The target was the Toprim domain of DNA primase DnaG from Caldivirga maquilingensis.

Target sequence: DTVIIVEGRADVVNLIKHGYRNVIAIEGASGGIPKTVIELSRRKTTIAFTDGDRGGEMILRELLKVADIDYIARAPP

Starting nanobody sequence: QVQLVESGGALVQPGGSLRLSCAASGFTSSFSFSRWYRQAPGKEREWVAGISDVGGYISYEDSVEGRFTISRDDARNTVYLQMNSLKPEDTAVYYCTKQVVSGDLRFIRSYWGQGTQVTVSS

Predicted starting complex, target first:
Amino acid sequence: DTVIIVEGRADVVNLIKHGYRNVIAIEGASGGIPKTVIELSRRKTTIAFTDGDRGGEMILRELLKVADIDYIARAPP
Amino acid sequence: QVQLVESGGALVQPGGSLRLSCAASGFTSSFSFSRWYRQAPGKEREWVAGISDVGGYISYEDSVEGRFTISRDDARNTVYLQMNSLKPEDTAVYYCTKQVVSGDLRFIRSYWGQGTQVTVSS
Repeated sequence: DTVIIVEGRADVVNLIKHGYRNVIAIEGASGGIPKTVIELSRRKTTIAFTDGDRGGEMILRELLKVADIDYIARAPP
Repeated sequence: QVQLVESGGALVQPGGSLRLSCAASGFTSSFSFSRWYRQAPGKEREWVAGISDVGGYISYEDSVEGRFTISRDDARNTVYLQMNSLKPEDTAVYYCTKQVVSGDLRFIRSYWGQGTQVTVSS
């Protein structure tokens, strides 16, 4: 089963509207990656979906350090 | 071409120790992460431990923390998993993996070794 990790709650709402169910927001990088997100990434196929700008890059780099990310999807800047 | 070769798997008694090695060849200087996974017969693959190339961040699955130690030797392009206080539930094929991220952060490639069998039994 697959989980999609996104930056914020607006991204969650948008993906749920398009039929995706396993979507989790990390709510910003400054507080660190939640332990629940890290644990989930290790059990499920995980897609990191972040913005294509510098903020999305920073979040993605932090996520990659601690979580088992299988795929990356980047939104255009 | 990146290749990963695990070694060190063996049959040991409970309470014993093993050191697994994962030798990488063809490795580029790309942004990468090394991890150990294991899979027991009839069970899903389970993440065990990981170490990043950048910053040396290390993490363990809860049931092995305190017993297993992941480390690396950059000069030999080798990642190790020292396994102490082995239990029957540690019996599995252990896989070394390396995830390499493209410079533009748009793609991940995952490489897997062939696996090495660890059996903990009296």

Every structure and outcome reported here came from prediction, not measurement.

## Candidate 1

S59Q+L105W ranked better than the start and became the parent sequence. In CDR2, serine had only grazed target R42, whereas the longer glutamine hydrogen-bonded to it and packed against target V66. In CDR3, tryptophan kept leucine's contacts with target E57, L60, R61 and R74 and also reached L64. Either edit could have supplied the gain.

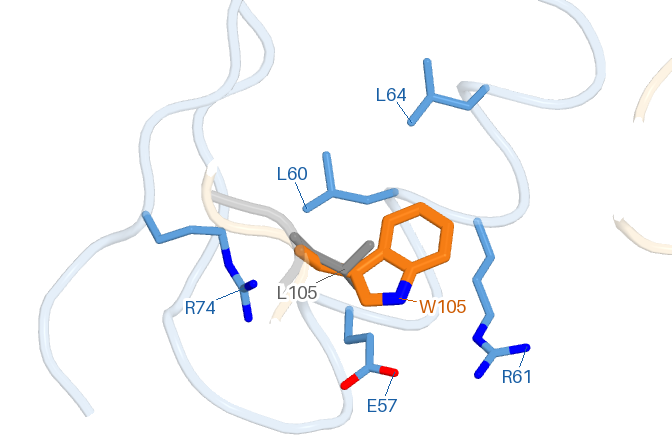
L105W with target E57, L60, R61, L64 and R74, showing the old side chain in gray, the new in orange and target residues in blue. In every panel, a dashed line is a polar contact in that particular model; the description keeps to bonds found in a majority of the models.

## Candidate 2

F31D+V54W underperformed the parent sequence in silico and was dropped. F31 in CDR1 had brushed target R61, and V54 in CDR2 had rested on target K65. The variant could not be placed reliably, so no new contacts were available to explain the loss.

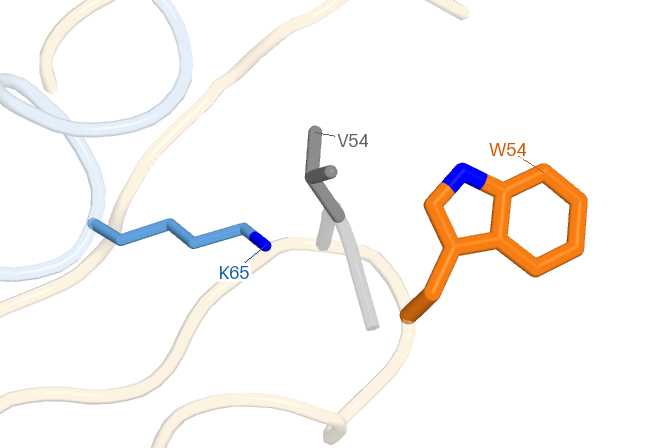
V54W with target K65, the variant overlaid on the parent's pose.

## Candidate 3

F33T+W105L ranked level with the parent sequence, which was retained. In CDR1, threonine gave up phenylalanine's packing on target L64 and K65, while leucine at 105 lost target L64 and the hydrogen bond to R74. Binder F31 and V101 picked up contact with target L64, perhaps compensating.

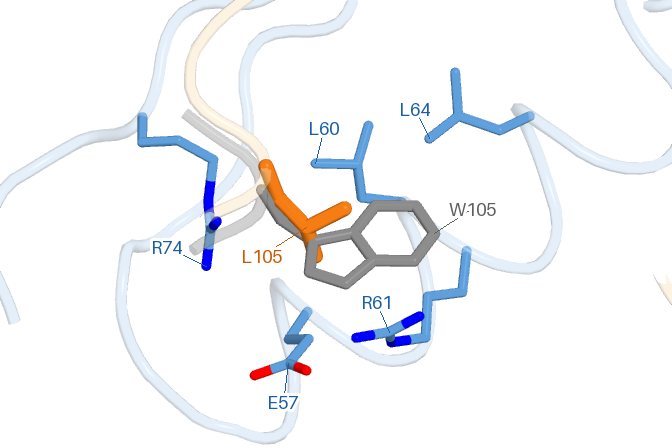
W105L with target E57, L60, R61, L64 and R74.

## Candidate 4

F33S+F107Y was computed to be about neutral and was not kept. Serine lost the ring's packing on target L64 and K65, but binder F31 and S52, respectively, took up those contacts. Either aromatic at CDR3 position 107 only skimmed target I72. The ring at 33 again appeared replaceable.

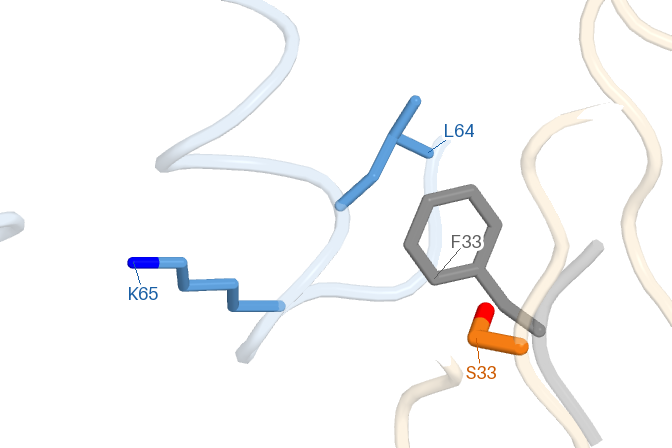
F33S with target L64 and K65.

## Candidate 5

D104Q+I108T ranked far worse, leaving the parent sequence unchanged. No dependable pose emerged. In CDR3, D104 had scarcely met target R74, whereas I108 had packed against target L64, Y71 and I72. A smaller, polar residue on that hydrophobic patch was the likelier cause, although the edits were not separated.

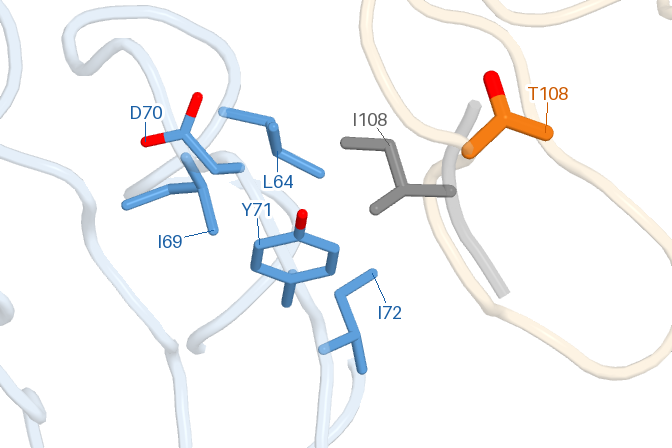
I108T overlaid on the parent's pose, with target L64, I69, D70, Y71 and I72.

## Candidate 6

G55D+Q99K outperformed the parent sequence in silico by a wide margin, and both edits were carried forward. G55 in CDR2 had made no lasting contact, but aspartate formed a salt bridge with target K65. In CDR3, glutamine had hydrogen-bonded to target D68 and the I69 backbone. Lysine lay along target D68, I69 and D70 and formed salt bridges with both aspartates. Each edit placed an opposite charge beside a charged part of the target, which plausibly explained the gain without showing which mattered more.

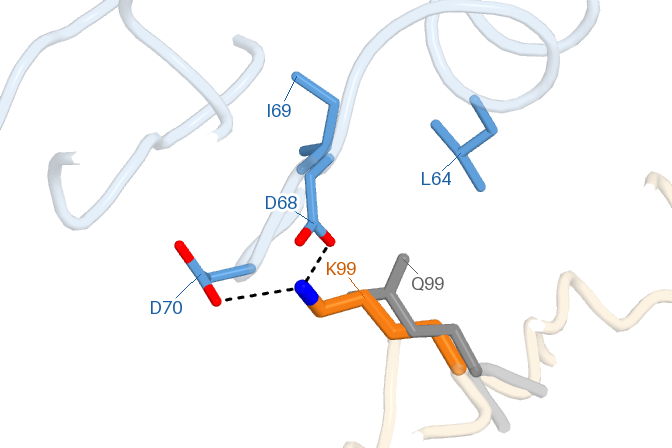
Q99K with target L64, D68, I69 and D70.

## Candidate 7

R106S+F107W was computed to be unfavorable against the new parent sequence and was set aside. In CDR3, serine gave up arginine's packing on target R74, and tryptophan engaged target I72 no more than phenylalanine had. Binder K99 also stopped packing on target D70, so the cost may have been packing lost without replacement.

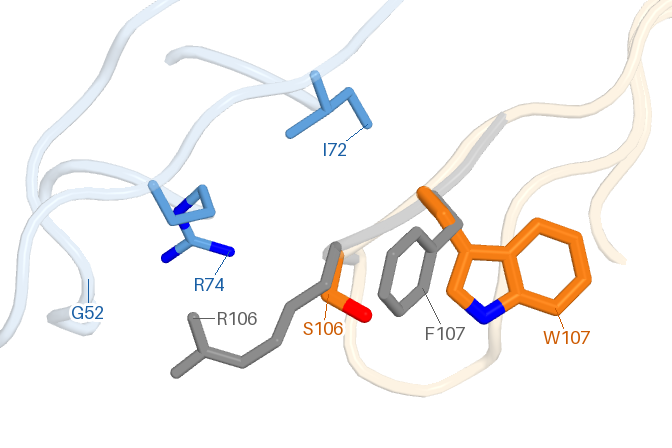
R106S+F107W with target G52, I72 and R74.

## Candidate 8

With R106E+I108N, the design ranked far worse and was discarded. Binder R106 had leaned on target R74, and binder I108 had covered target L64 and I69 through I72. The new pose was uncertain. A polar residue at 108 was again a suspect, though the charge reversal at 106 could have contributed.

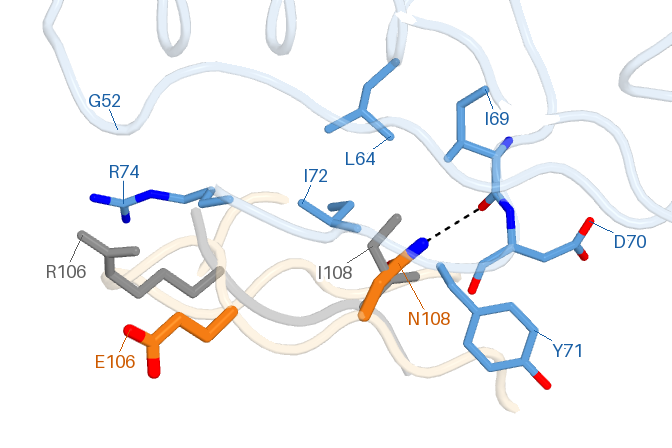
R106E+I108N with target G52, L64, I69, D70, Y71, I72 and R74.

## Candidate 9

F31M+F33D underperformed in silico and was not adopted. Methionine traded a faint contact with target R61 for packing on L64, but aspartate hardly reached target L64 or K65, where phenylalanine had packed. Binder R35 also lost its salt bridge to target D68. Since small neutral residues had been tolerated at 33, charge seemed a likelier problem there than size.

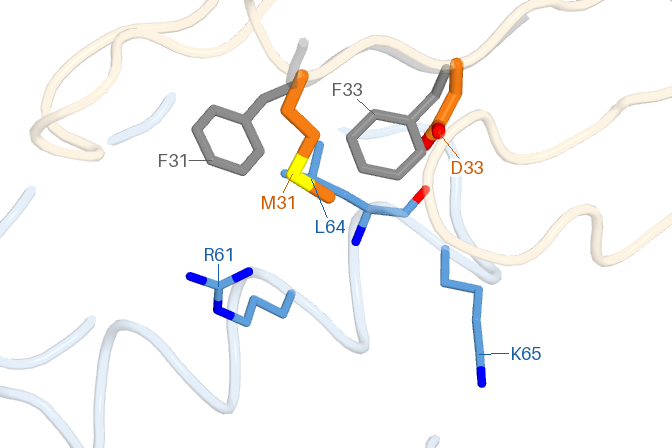
F31M+F33D with target R61, L64 and K65.

## Candidate 10

V101D+R106D was computed to be strongly unfavorable, and the parent sequence stood. These CDR3 positions had packed on target L64 and R74, respectively, and the variant had no trustworthy pose. Burying a carboxylate against leucine may have been costly, as may adding acids to a loop that bound near target D68 and D70.

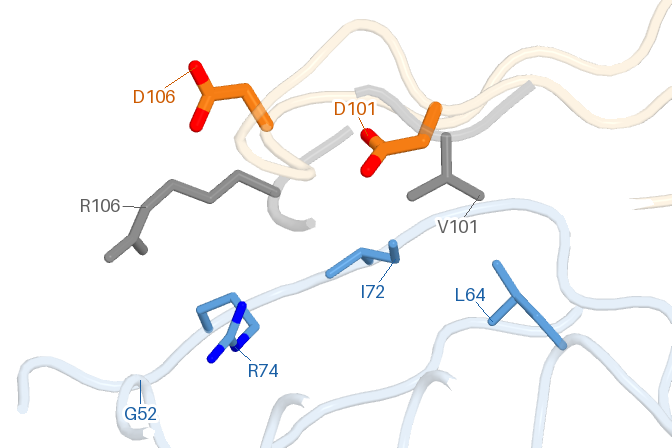
V101D+R106D overlaid on the parent's pose, with target G52, L64, I72 and R74.

## Candidate 11

F31Y+S110F ranked worse and was dropped. Tyrosine turned a glancing contact with target R61 into packing and a hydrogen bond, while phenylalanine at CDR3 position 110 lost serine's light touch on target D70. Binder K99 and I108 lost packing on target D70 and L64, respectively, which may have outweighed the new bond.

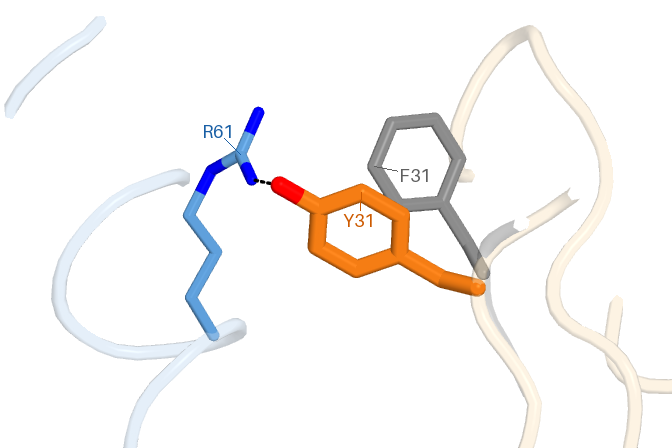
F31Y with target R61.

## Candidate 12

Y57Q+I108D underperformed severely in silico and was rejected. No binding arrangement was predicted with confidence. The edits removed a CDR2 ring that had rested on target K65 and put an acid where isoleucine had met the target's hydrophobic patch and D70. Lost packing and charge repulsion were both plausible causes.

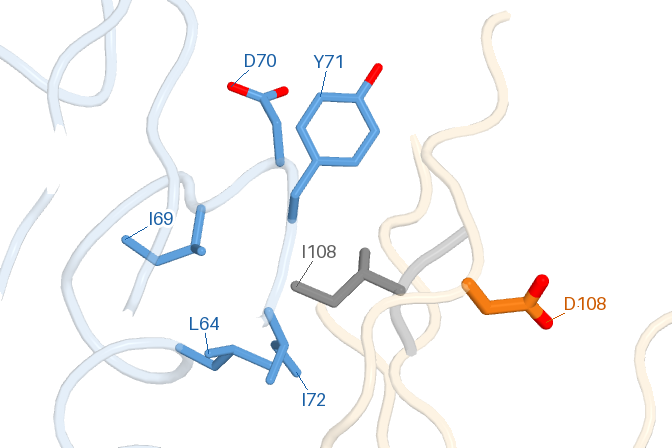
I108D overlaid on the parent's pose, with target L64, I69, D70, Y71 and I72.

## Candidate 13

F33T+W105L, now on the parent sequence carrying D55 and K99, again ranked about the same and was not kept. Threonine only brushed target L64 and K65. Leucine preserved packing on target E57, L60 and R61 without the hydrogen bond to R74, suggesting that neither large ring was essential.

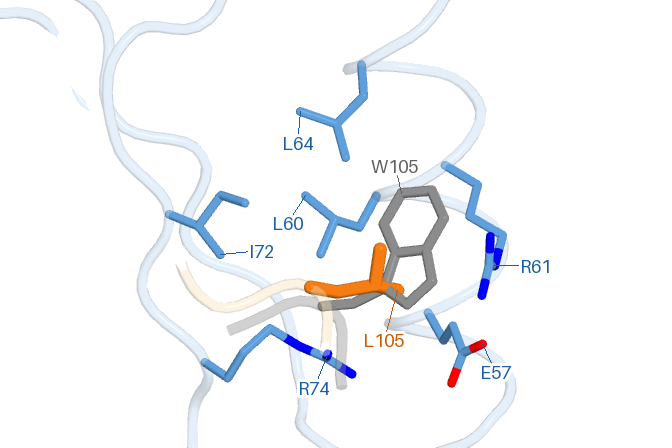
W105L with target E57, L60, R61, L64, I72 and R74.

## Candidate 14

D104E+W105L was computed to be favorable and became the parent sequence. Aspartate had grazed target R74, and glutamate made no persistent contact. Leucine still packed on target E57, L60 and R61, but the hydrogen bond to R74 disappeared, as did one from binder R35 to the target L64 backbone. The contacts did not explain the improvement.

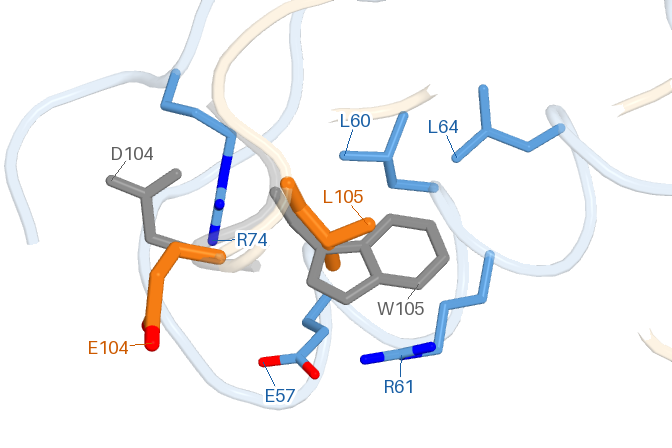
D104E+W105L with target E57, L60, R61, L64 and R74.

## Candidate 15

Y57K+Q59Y ranked far worse than the new parent sequence and was discarded. Lysine lost tyrosine's packing on target K65, whose like charge may have repelled it. At 59, tyrosine lost glutamine's hydrogen bonds to target R42 and the V66 backbone, leaving only faint contacts. Both edits thus removed CDR2 interactions.

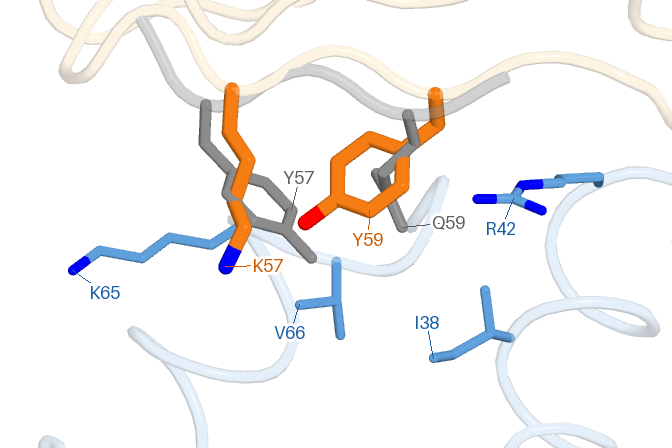
Y57K+Q59Y with target I38, R42, K65 and V66.

## Candidate 16

F33L+I108L was computed to be highly unfavorable and was not carried forward. Leucine at 33 kept target L64 but lost K65. At 108 it kept target I69 and I72 but lost L64, D70 and Y71, and binder K99 stopped packing on target D68 and D70. Given the earlier tolerance at 33, isoleucine's branching at 108 probably mattered as well as its hydrophobicity.

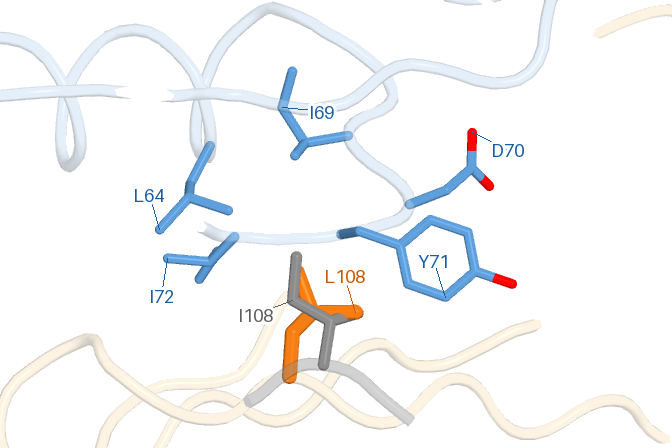
I108L with target L64, I69, D70, Y71 and I72.

## Candidate 17

Y57W+L105Q greatly underperformed the parent sequence in silico and was dropped. Tryptophan kept the packing on target K65 and added V66, but glutamine lost leucine's hold on target E57, L60 and R61. That helical surface seemed to need a hydrophobic partner, although a cost from the bulkier ring at 57 could not be excluded.

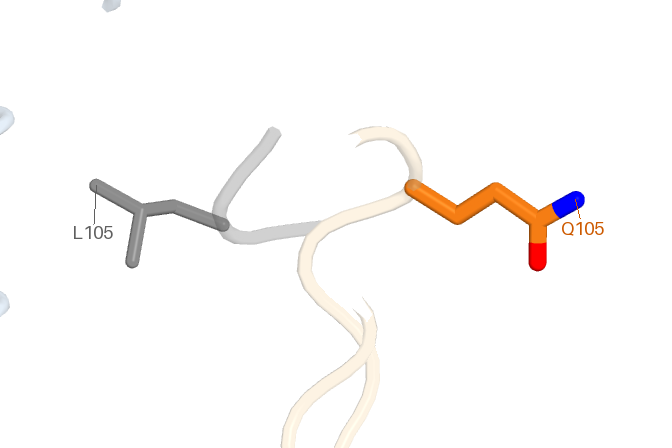
L105Q, with the parent binder overlaid on the variant's pose.

## The resulting design

The best design overall was candidate 14, which ranked far better than the start and had a confidently predicted interface. It carried G55D+S59Q+Q99K+D104E, with position 105 returned to leucine.

Final sequence: QVQLVESGGALVQPGGSLRLSCAASGFTSSFSFSRWYRQAPGKEREWVAGISDVDGYIQYEDSVEGRFTISRDDARNTVYLQMNSLKPEDTAVYYCTKKVVSGELRFIRSYWGQGTQVTVSS

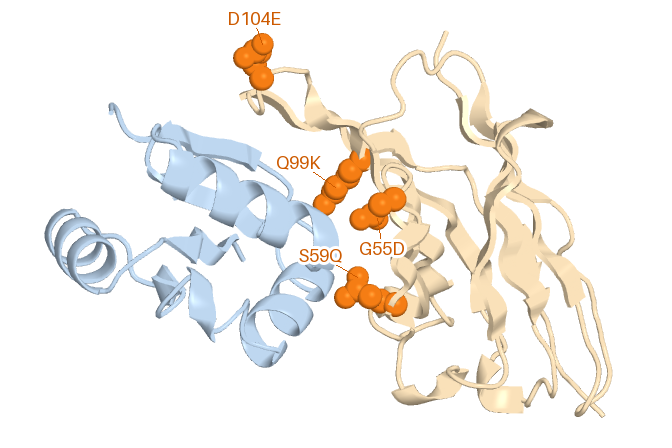
The final complex, with the target in pale blue, the binder in pale orange and side chains differing from the start as orange spheres.

The predictions favored hydrophobic CDR3 contacts flanked by matched charges, though paired edits left each residue's role an inference. Binder I108 spanned target L64 and I69 through I72, and binder V101 also met L64. Leucine or tryptophan at 105 suited the target helix at E57, L60 and R61. A lysine at 99 paired with target D68 and D70, and an aspartate at 55 with target K65.

Around these, the favored binder had Q59 hydrogen-bonding to target R42 and the V66 backbone, and the Y57 ring on target K65. Binder R35 and Y37 held target D68, and binder W47 lay on target R42, but these were never varied. Position 33 tolerated small neutral residues.

The predictions disfavored candidates that replaced binder I108, even with leucine, put glutamine at 105, or placed acids at 31, 33 or 101. Every candidate that replaced binder Y57, Q59 or R106 also ranked lower, so those residues were best left in place.